Biochemist: Which surface of the target does this nanobody cover?

Structural biologist: A partly acidic, partly nonpolar helical face, with neighbouring strand and loop residues, on a DUF3052 domain-containing protein from Actinomycetes. Every structure and effect here is predicted, and none is measured.

Biochemist: The target sequence is: MPRTIAEKLQIRPNTEVLFGPSTPEQRALLDPLPEGVILVDGIDRDTSDVAVMFARNRDELDALLIGTFPLFTTPKAIWIGYPKGNKADINRDSIWERAEEVGWTLNGNVSLSDTWSSVRLKRQD

The starting nanobody, numbered sequentially like the target, is: QLQLVESGGGLVQAGGSMRLSCAASRNIDRYLVGWHRQAPGKQRELVAKIVLEYIYYADSVKGRFTISRDNTKNTVYLQMNSLKVEDTAVYYCAAISLRTLEEYWGQGTQVTVSS

Modelled complex:
Amino acid sequence: MPRTIAEKLQIRPNTEVLFGPSTPEQRALLDPLPEGVILVDGIDRDTSDVAVMFARNRDELDALLIGTFPLFTTPKAIWIGYPKGNKADINRDSIWERAEEVGWTLNGNVSLSDTWSSVRLKRQD
Amino acid sequence: QLQLVESGGGLVQAGGSMRLSCAASRNIDRYLVGWHRQAPGKQRELVAKIVLEYIYYADSVKGRFTISRDNTKNTVYLQMNSLKVEDTAVYYCAAISLRTLEEYWGQGTQVTVSS
Repeated sequence: MPRTIAEKLQIRPNTEVLFGPSTPEQRALLDPLPEGVILVDGIDRDTSDVAVMFARNRDELDALLIGTFPLFTTPKAIWIGYPKGNKADINRDSIWERAEEVGWTLNGNVSLSDTWSSVRLKRQD
Repeated sequence: QLQLVESGGGLVQAGGSMRLSCAASRNIDRYLVGWHRQAPGKQRELVAKIVLEYIYYADSVKGRFTISRDNTKNTVYLQMNSLKVEDTAVYYCAAISLRTLEEYWGQGTQVTVSS
């Protein structure tokens, strides 16, 4: 069986996923979830295994990179979902450039749908 | 330059409620805005922050405090319910520009929770 989107994002059964504010469309991108997965909102730095957040534009990207991700302490994988097609003011290359400027690097990507992609972030150092 | 003015502090009995306001001198759509507090003899701690749709609460206030933003009034609020004596502190509003990373602080407002 092909791996699901959730499995490609390293979401494991019986774990907590830090999942940011999202539209119903964005939430549906993760379905189906592995059994026993709990989605928590806000910032739960002590228990979450994976974080999945969405940015549609540069302001939302900066909110994540500068205001949100630095608070995370427990996720082993941190993902940003972003729109495909270079129609937003961000794309994979501009996300990579900005991430590098503020202390992150990209170390993976997963297509989520025809209209959404994602990149994985890793702290520099 | 951004100016922040806190208001709404005062004396309240334990179990009571209070709403703090942080009025900004200009549009704050592209700012990370947070409430911090400093109790006597303690270090200043982050209580809640809001940036776009992303909201954070410290564990000590989750379920009791709510941060919100009204961009038409350039104001951020902190609704504080079920107040405890340990919530007594000077509460400060702070904002960080997402564009420039410049940081701005208000002067603080005293919140005193009596038993």

What does Leu98His in the binder's CDR3 do?

Structural biologist: It is predicted to weaken binding. Leu98 rests against target Asp62 and Ala63, and the more polar histidine may suit that spot less, though the variant cannot be placed reliably.

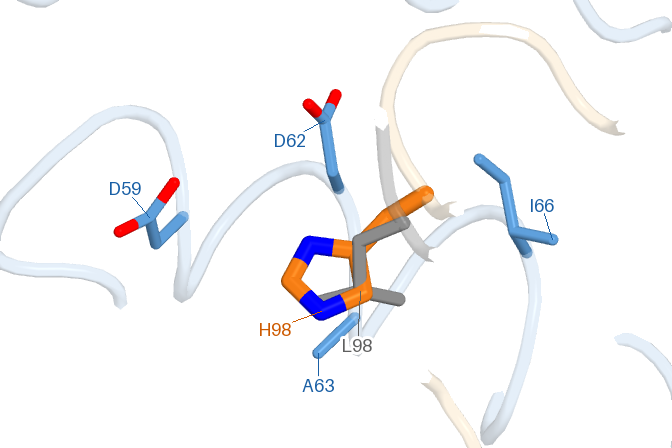
Leu98His near target Asp62 and Ala63, with the old side chain gray, the new one orange and target residues blue. These views use one predicted model apiece and draw its polar contacts as dashes; the text follows the consensus of the predictions, so the two can differ.

Biochemist: And Tyr56Ile, in CDR2?

Structural biologist: That variant is a poorer predicted binder. The tyrosine lies against target Ile43 and Leu71. Shorter, branched isoleucine may fail to span them, but its contacts are uncertain.

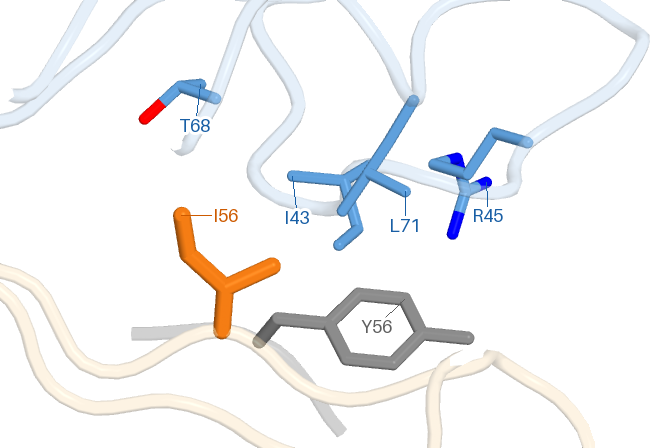
Tyr56Ile beside target Ile43, Arg45, Thr68 and Leu71.

Biochemist: What about Glu53Gln in CDR2 together with Leu98Met?

Structural biologist: The pair is predicted to strengthen binding and becomes the running best. Binder position 53 trades a salt bridge with target Arg56 for packing against Pro21 and a hydrogen bond to Glu60. Met98 keeps the contacts with target Asp62 and Ala63 and also reaches Ile66. Less negative charge near the acidic helix could help, as could the longer reach, but neither substitution can be credited alone.

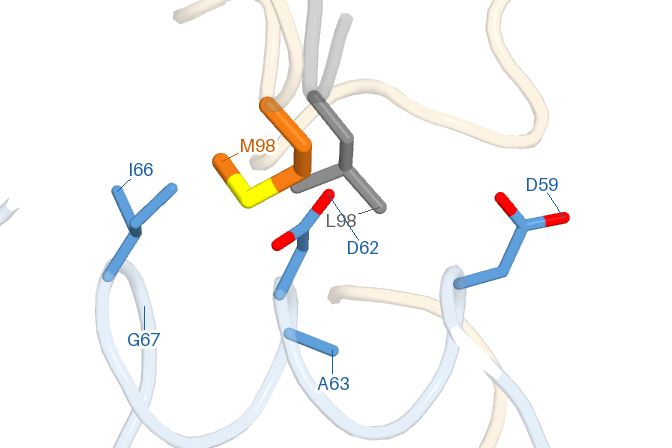
Leu98Met with target Asp62, Ala63 and Ile66.

Biochemist: How does Tyr54Leu in CDR2 fare on that background?

Structural biologist: It is predicted to be deleterious. Tyrosine contacts target Pro21, Ala63 and Leu64 and hydrogen-bonds to the backbone of target Phe54. Leucine, lacking the ring and hydroxyl, retains only Pro21. The binder also loses Lys49's packing against target Leu71 and Gln53's bond to Glu60.

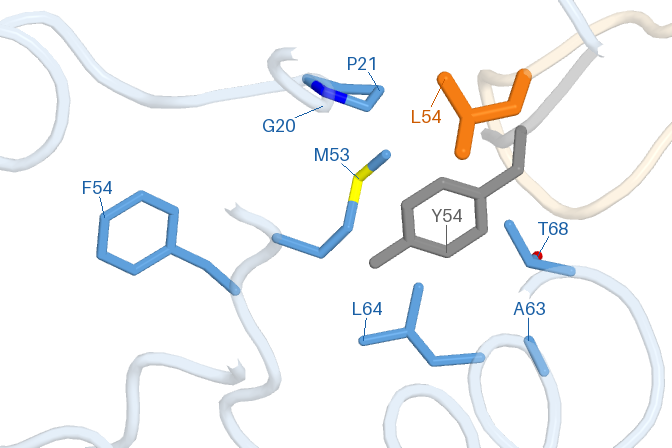
Tyr54Leu among target Pro21, Phe54, Ala63 and Leu64.

Biochemist: What happens with Leu52Tyr, in the same loop?

Structural biologist: The variant is predicted to bind much more weakly. Leu52 fits against Asp59, Glu60 and Ala63 of the target helix. Tyrosine may be too bulky there, although no dependable pose emerges to show it.

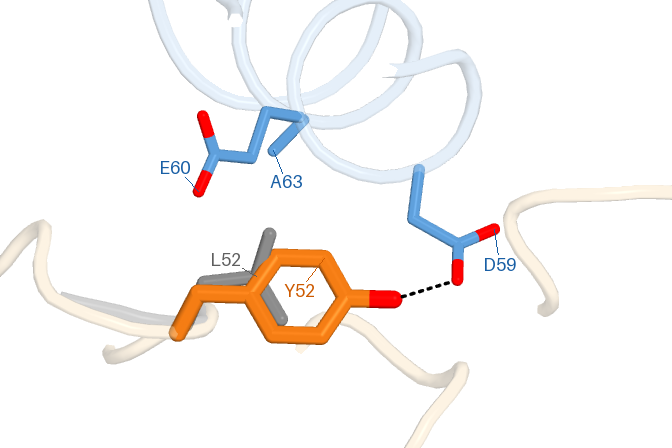
Leu52Tyr beside target Asp59, Glu60 and Ala63.

Biochemist: And Leu52His?

Structural biologist: This is also a far poorer predicted binder, with its placement unresolved. Since a smaller ring fails too, that patch of helix may need leucine's aliphatic shape.

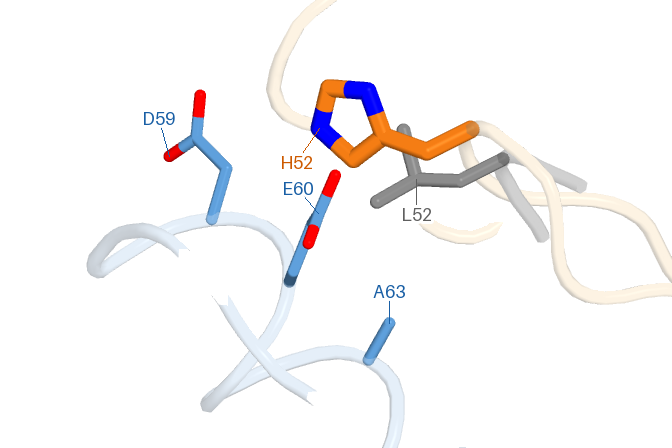
Leu52His beside target Asp59, Glu60 and Ala63.

Biochemist: What do Tyr54Ala and Tyr56Gln do together?

Structural biologist: They are predicted to weaken binding. In the running best, Tyr56 contacts target Ile43, Thr68 and Leu71 and hydrogen-bonds to Thr68, while Tyr54 has its packing and backbone bond. Removing both rings probably costs much of this, but the new arrangement is uncertain and the two effects cannot be separated.

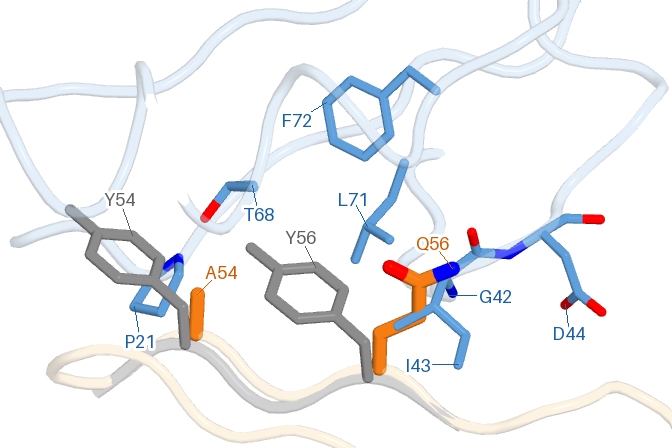
Tyr54Ala and Tyr56Gln, laid onto the earlier design's pose, with target Pro21, Ile43, Thr68 and Leu71.

Biochemist: And Tyr54Gln alone?

Structural biologist: It is predicted to be deleterious, and yields no trustworthy pose. Glutamine can form hydrogen bonds but presumably cannot replace the ring's packing against target Pro21, Ala63 and Leu64. With the leucine result, this suggests the site favors an aromatic surface combined with a polar tip.

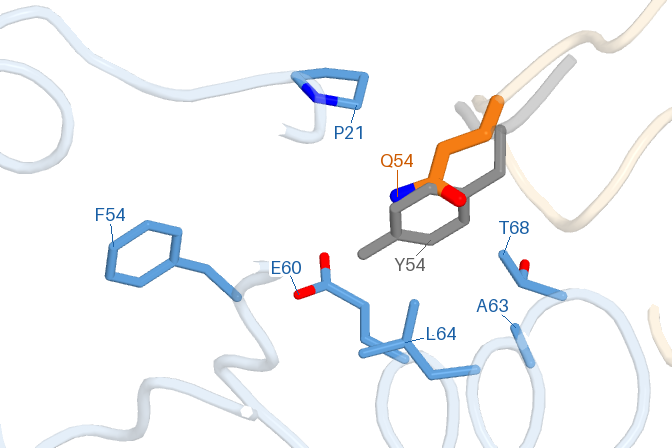
Tyr54Gln among target Pro21, Phe54, Ala63 and Leu64.

Biochemist: What about Val51Phe, also in CDR2?

Structural biologist: It is predicted to weaken binding greatly. Valine sits against target Ala63, where there may be no room for a phenyl ring. That is an inference, as the variant's position is unsettled.

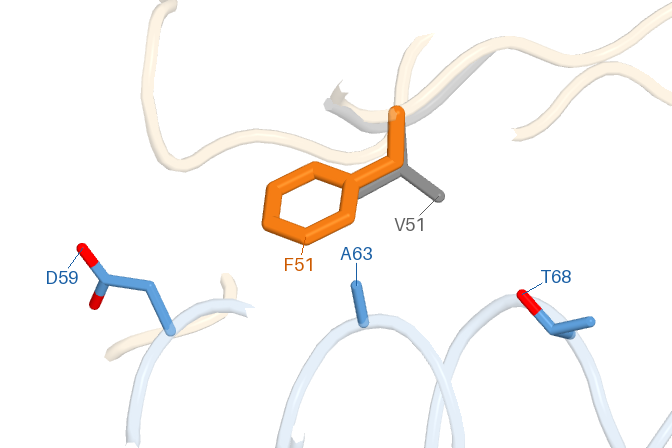
Val51Phe, laid onto the earlier design's pose, with target Asp59, Ala63 and Thr68.

Biochemist: How does Leu32Val in CDR1 compare?

Structural biologist: It is a better predicted binder and becomes the running best. Both side chains lie against target Gly67, so the contacts do not explain the gain. Perhaps the shorter valine settles more easily against the helix.

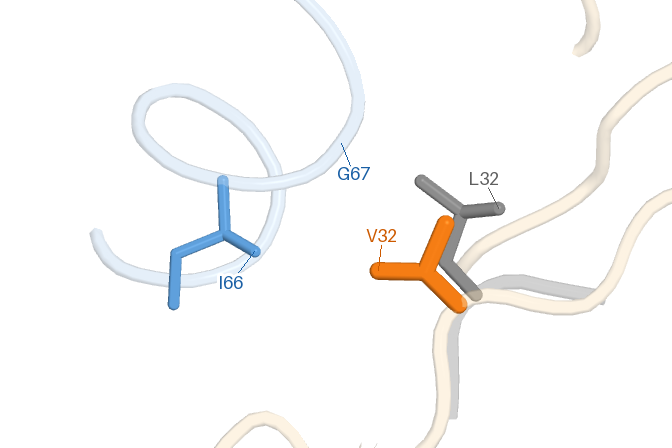
Leu32Val next to target Ile66 and Gly67.

Biochemist: And Val51Ile?

Structural biologist: This variant is predicted to bind more weakly. Isoleucine keeps the contact with target Ala63 and adds Gly67, so touching more of the target is no guarantee of improvement. Together with phenylalanine, it suggests a tight size limit here.

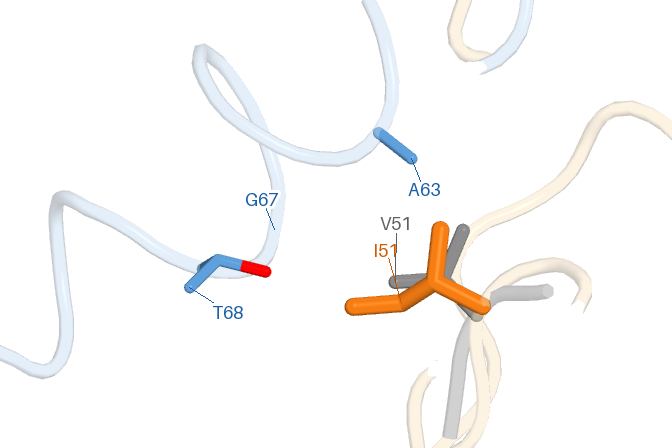
Val51Ile with target Ala63, Gly67 and Thr68.

Biochemist: What does Gln53Pro do?

Structural biologist: It is predicted to be strongly deleterious. Proline still meets target Pro21 but cannot donate the hydrogen bond to Glu60. The neighbouring binder Leu52 loses its packing against target Asp59, Glu60 and Ala63, although binder Val51 gains Gly67. Proline's constrained backbone may reshape CDR2.

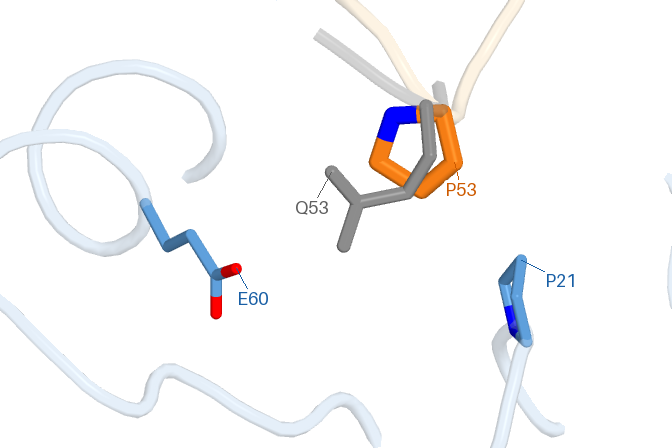
Gln53Pro near target Pro21 and Glu60.

Biochemist: And Arg30His, in CDR1?

Structural biologist: The substitution is predicted to be about neutral, and the running best keeps arginine. Arg30 packs and forms a salt bridge with target Asp59, which histidine only grazes. That bridge apparently adds little overall.

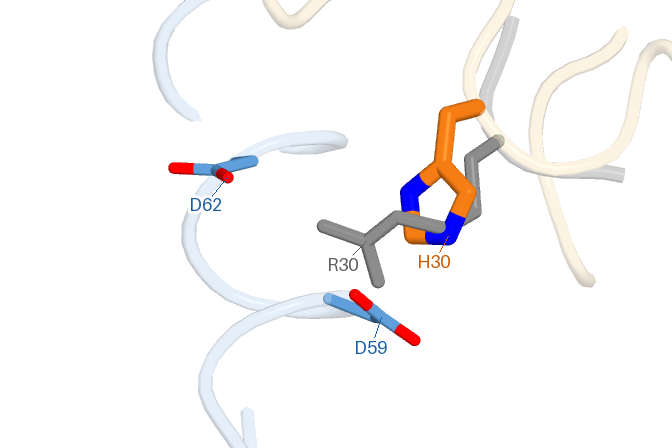
Arg30His near target Asp59 and Asp62.

Biochemist: What about Lys49Ser, in CDR2?

Structural biologist: It is predicted to be beneficial and joins the running best. Lys49 begins with a hydrogen bond to the backbone of target Gly67, but by this stage only brushes Gly67 and Leu71, as does serine. The contacts offer no explanation, though shedding a long, charged side chain that does little might help.

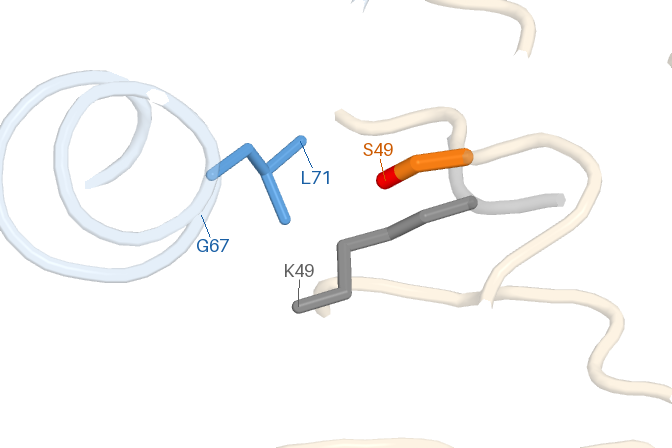
Lys49Ser beside target Gly67 and Leu71.

Biochemist: How does Gln53Lys fare?

Structural biologist: It gives a poorer predicted binder. Lysine stays against target Pro21 and replaces the hydrogen bond to Glu60 with a salt bridge. The cost of desolvating a charge, or the nearby target Arg56, may outweigh that attraction.

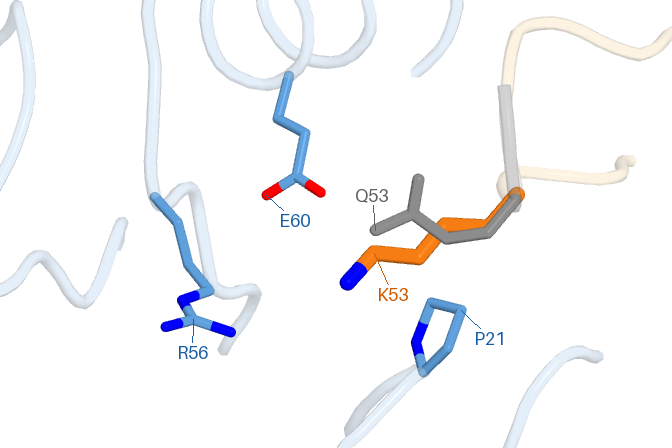
Gln53Lys with target Pro21, Arg56 and Glu60.

Biochemist: And Leu52Asp?

Structural biologist: This variant is predicted to bind far more weakly. Aspartate hardly reaches target Asp59, Glu60 and Ala63, and the two acids probably repel it. Binder Gln53 loses its bond to target Glu60, and binder Tyr54 loses both its Glu60 packing and its bond to target Phe54. A new contact between binder Val51 and target Gly67 does not compensate.

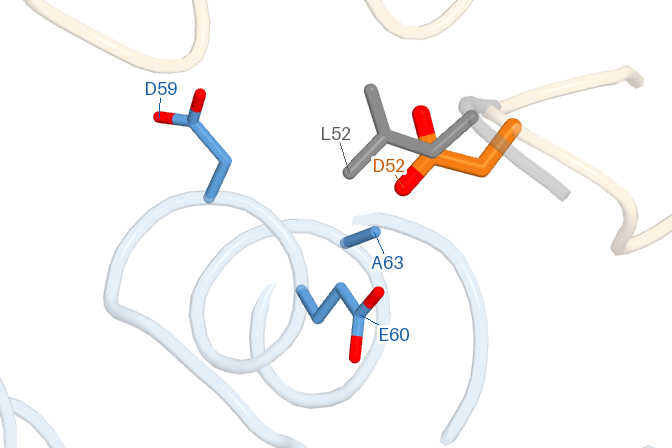
Leu52Asp beside target Asp59, Glu60 and Ala63.

Biochemist: Which design is best overall?

Structural biologist: The one carrying Leu32Val, Lys49Ser, Glu53Gln and Leu98Met. It is predicted to bind much more tightly than the start, with a confidently modelled interface. Its sequence is: QLQLVESGGGLVQAGGSMRLSCAASRNIDRYVVGWHRQAPGKQRELVASIVLQYIYYADSVKGRFTISRDNTKNTVYLQMNSLKVEDTAVYYCAAISMRTLEEYWGQGTQVTVSS

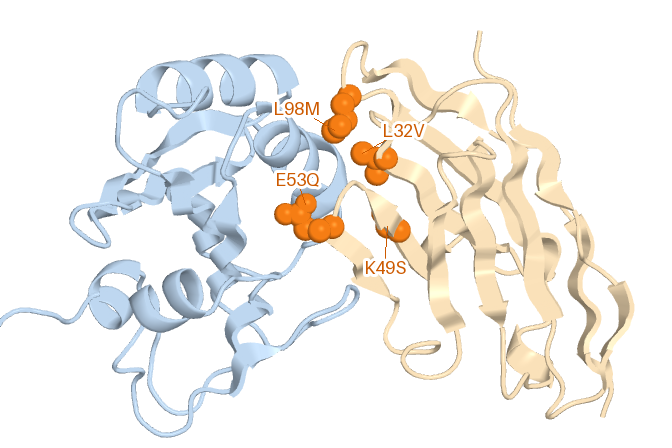
The final complex, with the target pale blue, the binder pale orange and side chains that differ from the start as orange spheres.

Biochemist: So what does this target want from a binder?

Structural biologist: The predictions favor a closely fitted CDR2: a small valine at 51 against target Ala63, leucine at 52 along the helix, and neutral glutamine at 53 bonding to target Glu60. They favor tyrosines at 54 and 56, the first reaching the backbone of target Phe54 and the second covering target Ile43, Thr68 and Leu71.

Around this core they favor valine at binder position 32, serine at 49 and a nonpolar chain at 98, where methionine's own contribution is not isolated. Position 30 tolerates arginine or histidine. The final model also has framework contacts, untested by substitution: binder Leu46 against target Ile43 and Leu71, and salt bridges from binder Asp59 to target Arg45 and from binder Lys62 to target Asp41.

On the binder, the predictions argue against enlarging 51, placing rings or an acid at 52, using proline or lysine at 53, replacing either tyrosine, or putting histidine at 98. On this surface, fit appears to matter more than an extra salt bridge.